The binder covers a mostly helical surface of an IS30 family transposase from Spiroplasma, where hydrophobic side chains lie among lysines and arginines, with loops along the edge. All structures and binding changes here are computed, reflecting a model's assessment of each variant's interface, and none is measured.

Target sequence: MLYFKNKKIKTKNGEKNDNRGVLLNIRDYKHFLNDYGDDLNFSGIWEMDTIDCGNFYLLVLVNRNSKIIFYDILFSKKASIVLTILMKMINQIGISKFSCILTDRGKEFYRWKIIEKHFKIRVYFCDAGKPRQKALVERINRDIRRWLGKNESLINIRSRLKPILDILNNTIRPCLENFTSRQYFKKIFSN

Starting binder sequence: MSEEDQAEFDALDEEFLRLDREATGNENVDDDVDKNVDGVSDEDFQKFLKQIGKILIFQERLDQ

The two are predicted to dock like this:
């Protein structure tokens, strides 16, 4: 607490140059391993990333256990919109389905503590330059990018993504007891 | 996004940033509230939630 109280803004030209966006006192990947190391495939573990589509972004959430994929549109990568859309997605998916979110150290996540306070979940930040720490979402983003062209149009992005996500979420997977990701997700979170 | 929509978003984002600056200046508030939020008072947290609600309404209008 005291170091935030003594933190000095290096510039006086206003909001564009303040130090907001600096990640301080984060839970890193070692904390994640300490907390989840007994079951790295626990059903409450989610991986998060963004996809740059030129004029907009996608926010992607993947459940590590079921491999189900959810996304939404970001009109910018500013922390205000990223936080807002993440909160929307967590509410739509269901707060009880989340124990933690594993993400990269993007400056757009610097207000992650609001997520933790509001939803009572934990946010963990992967180490810089270690994409294998959230390998599932990285693989899924490569698959999505393969289907998307350069500078996708916002007008049609949902209709373009629907068949892609339907394929990924509705493929039978031997590792999921021969269920699809969508079926397995329903199985583990309903009675 | 239209120029009017961009101006509206910029205003919403500026207010979000203003609330963030106020939260860092208010770290002297009593800490009998949920301590897993580093330095954010309950009052400041409610201000953020209200601002997030406004941004969500904006996003939902654009998504139509």

The binder has 64 residues and meets the target through two helices and the loop between them. Each mutant is made from the baseline, the best design so far, and compared with it.

The first mutant changes Ile55 to Tyr in the binder's second helix, where the isoleucine rests on target Thr84. Binding probably deteriorates sharply. The model cannot place this mutant with confidence, so it offers no contacts to interpret, though the ring may be too bulky for the site.

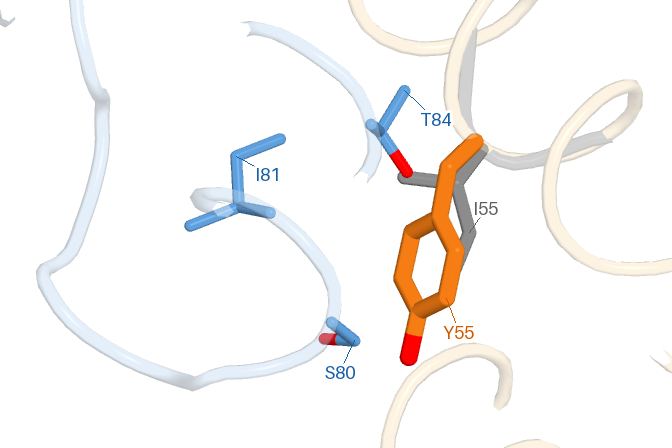
Ile55 to Tyr, overlaid on the earlier pose, with the old side chain gray, the new one orange, and target Ser80, Ile81 and Thr84 blue. The close-ups each come from a single predicted structure, whose polar contacts are dashed; the discussion ignores those that don't recur across predictions.

Lys35 to Val replaces a loop residue that has no lasting contact with the target. Binding is expected to increase greatly, and this mutant becomes the baseline. The pose shifts, and Val35 lies against target Arg111. Binder Asp30 gains a salt bridge to target Arg20 and a backbone hydrogen bond to Arg111, binder Asp32 also meets Arg20, and binder Phe48 leaves target Ile114. Removing a positive charge near these arginines plausibly lets the acidic loop settle against them.

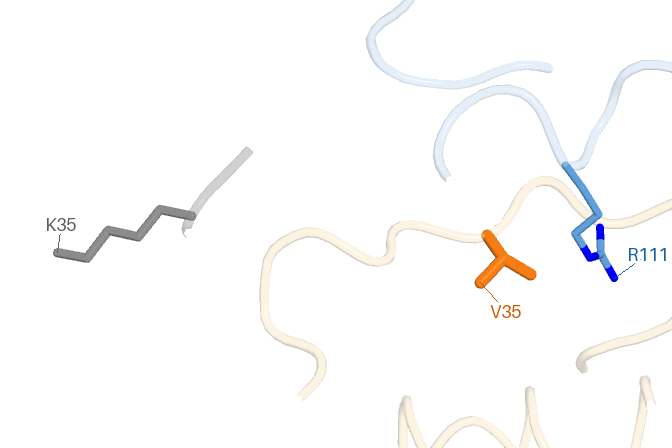
Lys35 to Val beside target Arg111, with the old binder overlaid on the new pose.

Phe16 to Ile, in the first helix, replaces a ring that touches target Ser80, Leu83 and Arg111. The predicted verdict is a large loss. Ile16 reaches only Ser80, and binder Val35 loses Arg111 too. The ring's length and flat face seem necessary to span this patch.

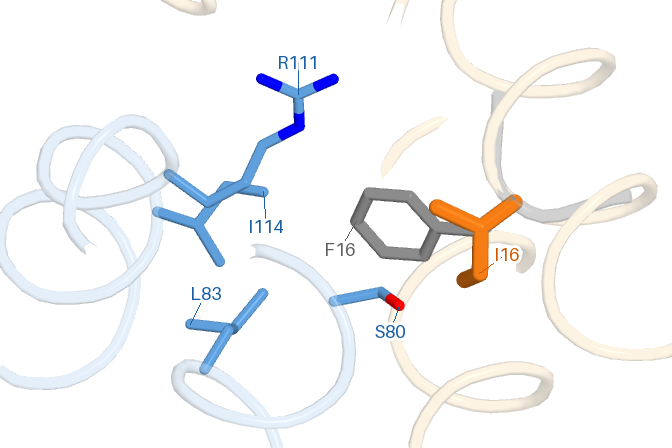
Phe16 to Ile among target Ser80, Leu83, Arg111 and Ile114.

Asp34 to Ser and Asp38 to Arg come together in the loop. Asp34 contacts target Leu23, hydrogen bonds to Trp112 and the Leu24 backbone, and pairs with Lys113, while Asp38 only grazes target Lys117. If tested, this mutant should come out far behind the baseline. Ser34 just brushes target Val22, Tyr110 and Trp112, and Arg38 finds no stable partner. Either the lost contacts or the added positive charge near a basic surface could be responsible.

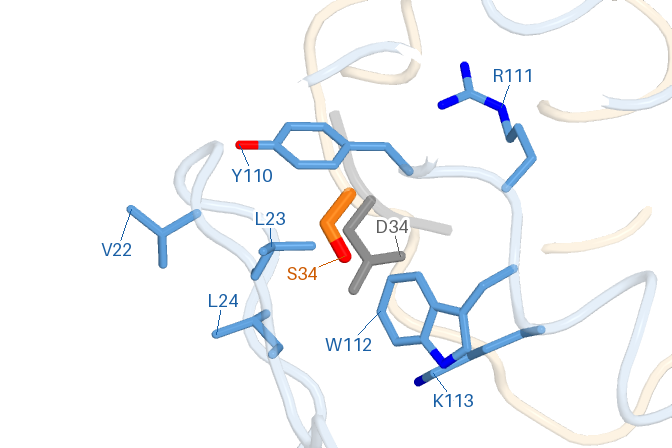
Asp34 to Ser near target Leu23, Leu24, Trp112 and Lys113.

Asn36 to Asp in the loop accompanies Gln59 to Leu in the second helix. Asn36 touches target Lys113, while Gln59 lies on target Phe75 and Ile85 and hydrogen bonds to the Ile73 backbone. Carrying both replacements, the design is probably a stronger binder, and it becomes the baseline. Leu59 gives up the hydrogen bond but adds target Ile81 and Thr84 to its neighbours, and Asp36 stays on Lys113. Fuller hydrophobic packing and a better charge match may both help, but their shares cannot be separated.

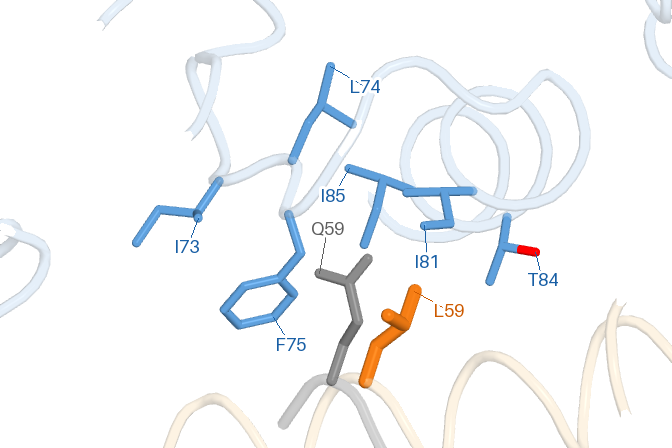
Gln59 to Leu among target Ile73, Phe75, Ile81, Thr84 and Ile85.

Val33 to His alters a loop residue that leans on target Arg20 and makes a backbone hydrogen bond to Arg111. The modelled consequence is that binding worsens. His33 keeps both contacts and adds a hydrogen bond to target Asn19, while binder Asp31 loses its packing against target Ala79. With more apparently gained than lost, the contacts do not explain the decline.

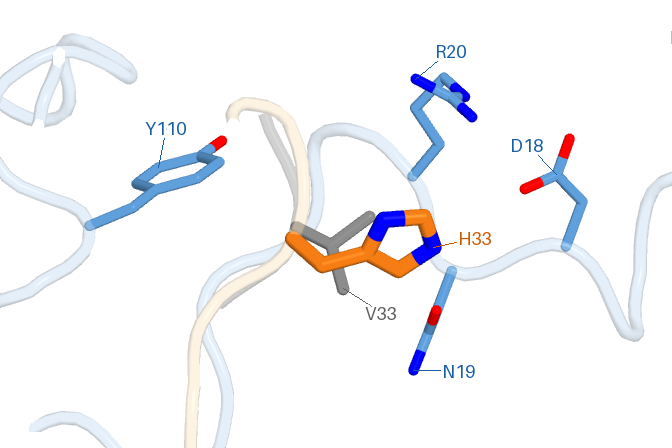
Val33 to His near target Asp18, Asn19, Arg20 and Tyr110.

Asn28 to His changes a loop residue lying against target Asp18. Binding probably persists about unchanged, and the baseline stands. His28 instead meets target Lys16 and Asn17, hydrogen bonding to the Lys16 backbone, in what looks like an even trade of peripheral contacts.

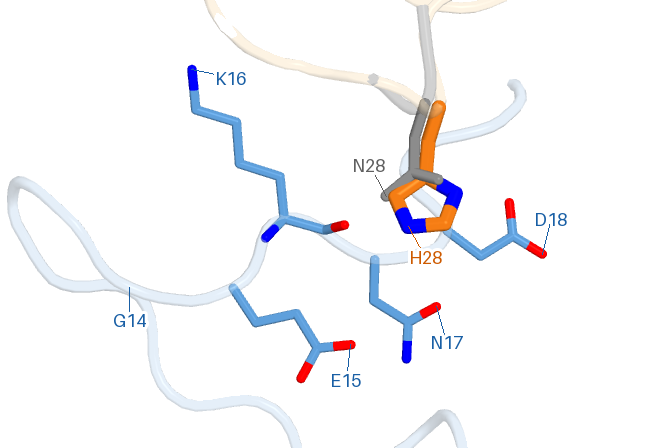
Asn28 to His beside the target stretch from Gly14 to Asp18.

Phe48 to Ile replaces a second-helix ring that has no consistent target contact in the baseline. Binding is expected to increase, and the replacement is carried forward. Ile48 only skims target Ile114, too little to explain the gain. The smaller side chain may let its neighbours sit more comfortably.

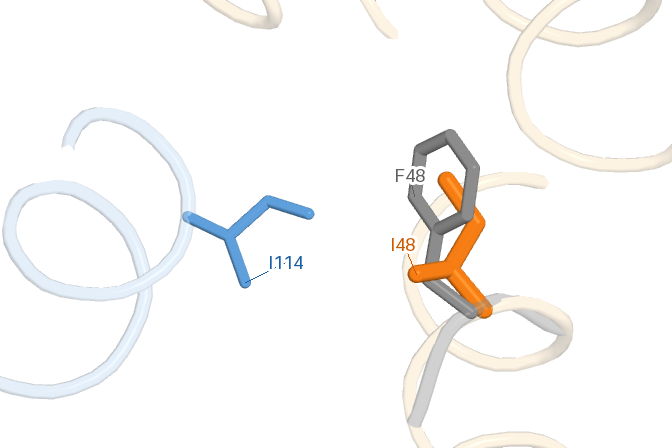
Phe48 to Ile beside target Ile114.

Asp34 to Val is paired with Ile55 to Gln. In this baseline Asp34 touches target Leu23 and hydrogen bonds to Trp112 and the Leu24 backbone, and Ile55 still rests on target Thr84. The predicted verdict is neutral, and neither is kept. Val34 nestles against target Leu23, Tyr110 and Trp112, while Gln55 hydrogen bonds to Thr84. Packing may substitute for hydrogen bonding at one site and the reverse at the other, although opposing effects could also cancel.

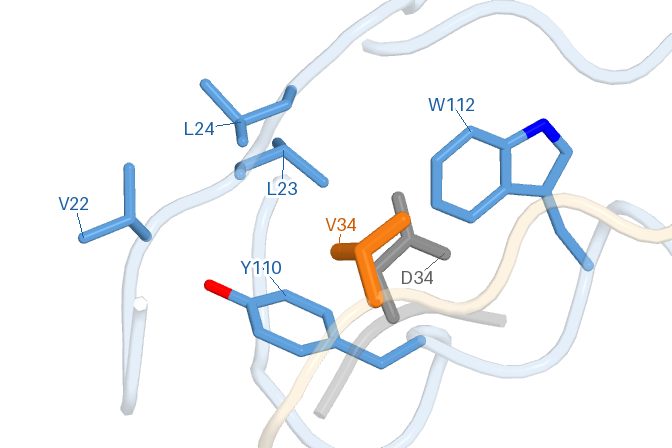
Asp34 to Val among target Leu23, Leu24, Tyr110 and Trp112.

Asp34 to Trp comes with Ile52 to Thr. The aspartate has the same partners as before, and Ile52, in the second helix, covers target Leu83, Thr84 and Met87. This mutant should come out roughly level with the baseline, which is retained. Trp34 spreads over target Leu23, Leu24, Tyr110, Trp112 and Lys113 and hydrogen bonds to the Val22 backbone, whereas Thr52 loses Thr84. Broader contact in the loop might offset thinner packing on the helix.

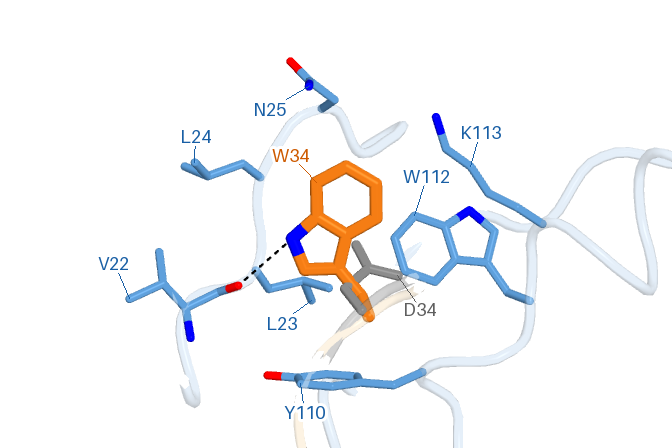
Asp34 to Trp among target Val22, Leu23, Leu24, Tyr110, Trp112 and Lys113.

Asp34 to Val is next combined with Phe45 to Glu. Asp34 engages target Leu23, Leu24 and Trp112, and Phe45, in the second helix, lies across target Ile114, Lys117 and His118. With this pair, the design is probably a much weaker binder. Glu45 forms a salt bridge to Lys117 and a hydrogen bond to His118 but loses Ile114. The pose shifts, leaving Val34 in faint contact with Leu24 and parting binder Asp30 from target Arg20 and Arg111. Since Val34 is tolerated in another pairing, the missing ring is the likelier cause.

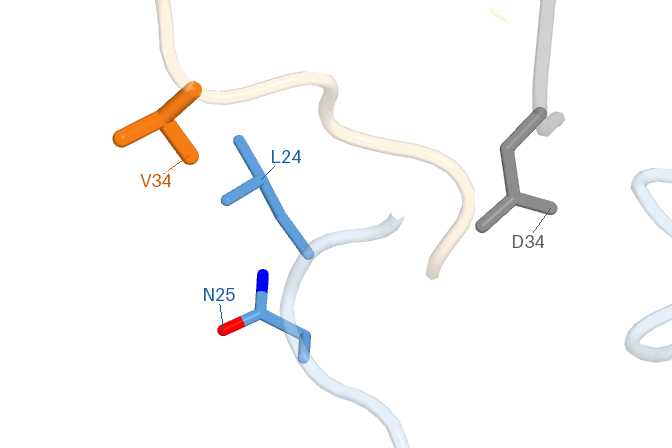
Asp34 to Val near target Leu24 and Asn25, with the old binder overlaid on the new pose.

Phe45 to Gln, made alone, replaces the same ring over target Ile114, Lys117 and His118. In the model, binding worsens greatly. Gln45 touches Lys117 and hydrogen bonds to the Ile114 backbone, but the pose moves and binder Asp30 again loses both target arginines. This isolates position 45 and suggests that polar contacts cannot replace the ring's broad packing.

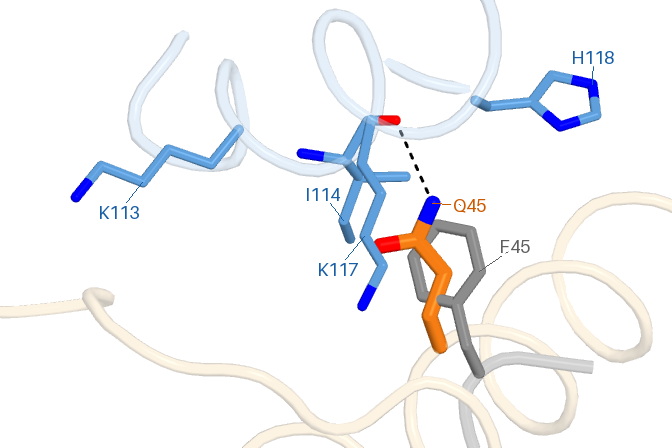
Phe45 to Gln among target Lys113, Ile114, Lys117 and His118.

Leu62 to Val, near the end of the second helix, changes a residue touching target Phe75. Binding probably stays much the same, so the baseline keeps leucine. Val62 still reaches Phe75, which appears to accept either aliphatic side chain.

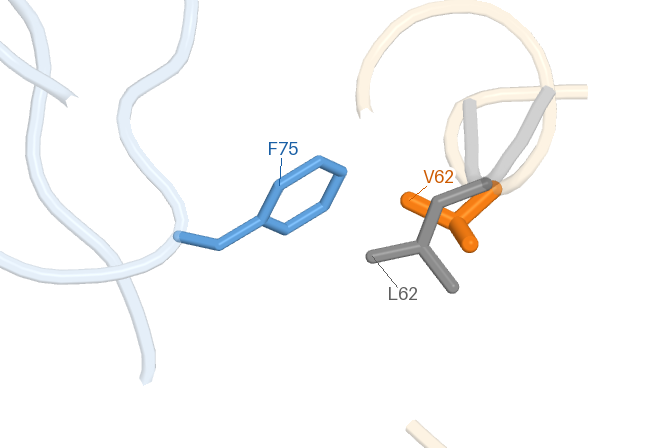
Leu62 to Val beside target Phe75.

Asp34 to Lys together with Phe45 to Gln alters both the loop contact with target Leu23, Leu24 and Trp112 and the helix contact with target Ile114, Lys117 and His118. Binding is expected to fall far below the baseline. In a shifted pose, Lys34 has no settled partner, Gln45 touches Ile114 and Lys117, and binder Phe16 and Asp30 lose target Arg111. Gln45 alone gives a large predicted loss, so the lysine's own effect is uncertain.

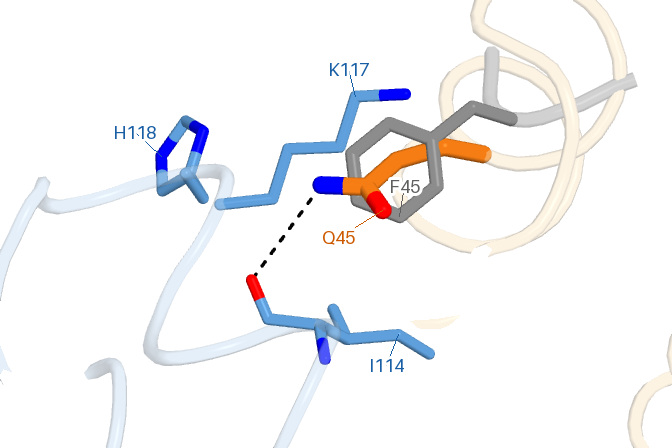
Phe45 to Gln beside target Ile114, Lys117 and His118.

Asp34 to Glu lengthens the loop acid that meets target Leu23, Leu24 and Trp112. The predicted verdict is little change, and aspartate stays. Glu34 preserves both hydrogen bonds and adds packing against target Leu24 and Tyr110, so it seems to do the same job.

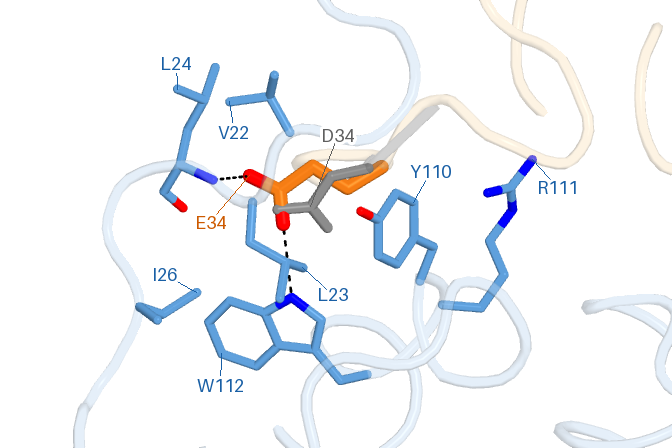
Asp34 to Glu among target Leu23, Leu24, Tyr110 and Trp112.

The best design overall carries Lys35 to Val, Asn36 to Asp, Phe48 to Ile and Gln59 to Leu. It is predicted to bind far better than the start, and its interface is modelled with confidence.

Final binder sequence: MSEEDQAEFDALDEEFLRLDREATGNENVDDDVDVDVDGVSDEDFQKILKQIGKILIFLERLDQ

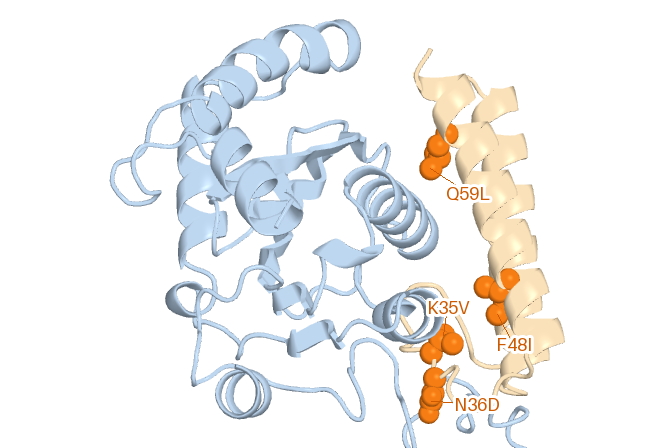
The final complex, with the target pale blue, the binder pale orange, and side chains that differ from the start as orange spheres.

The predictions favor a binder with two aromatic anchors: Phe16 against target Ser80, Leu83 and Arg111, and Phe45 across target Ile114, Lys117 and His118. In the best design, aliphatic side chains at binder positions 52, 55, 56 and 59 cover the target helix around Thr84, and isoleucine is preferred to phenylalanine at 48. The favored loop is acidic, with binder Asp30 and Asp32 facing target Arg20, and has small hydrophobic valines at 33 and 35. Binder position 34 accepts either acid and, in the pairings that hold level, valine or tryptophan packed against target Leu23 and Trp112. Positions 28 and 62 also show some latitude.

The changes to avoid are a shorter side chain at binder position 16, a polar one at 45, tyrosine at 55, histidine at 33, lysine at 35, and serine at 34 combined with arginine at 38.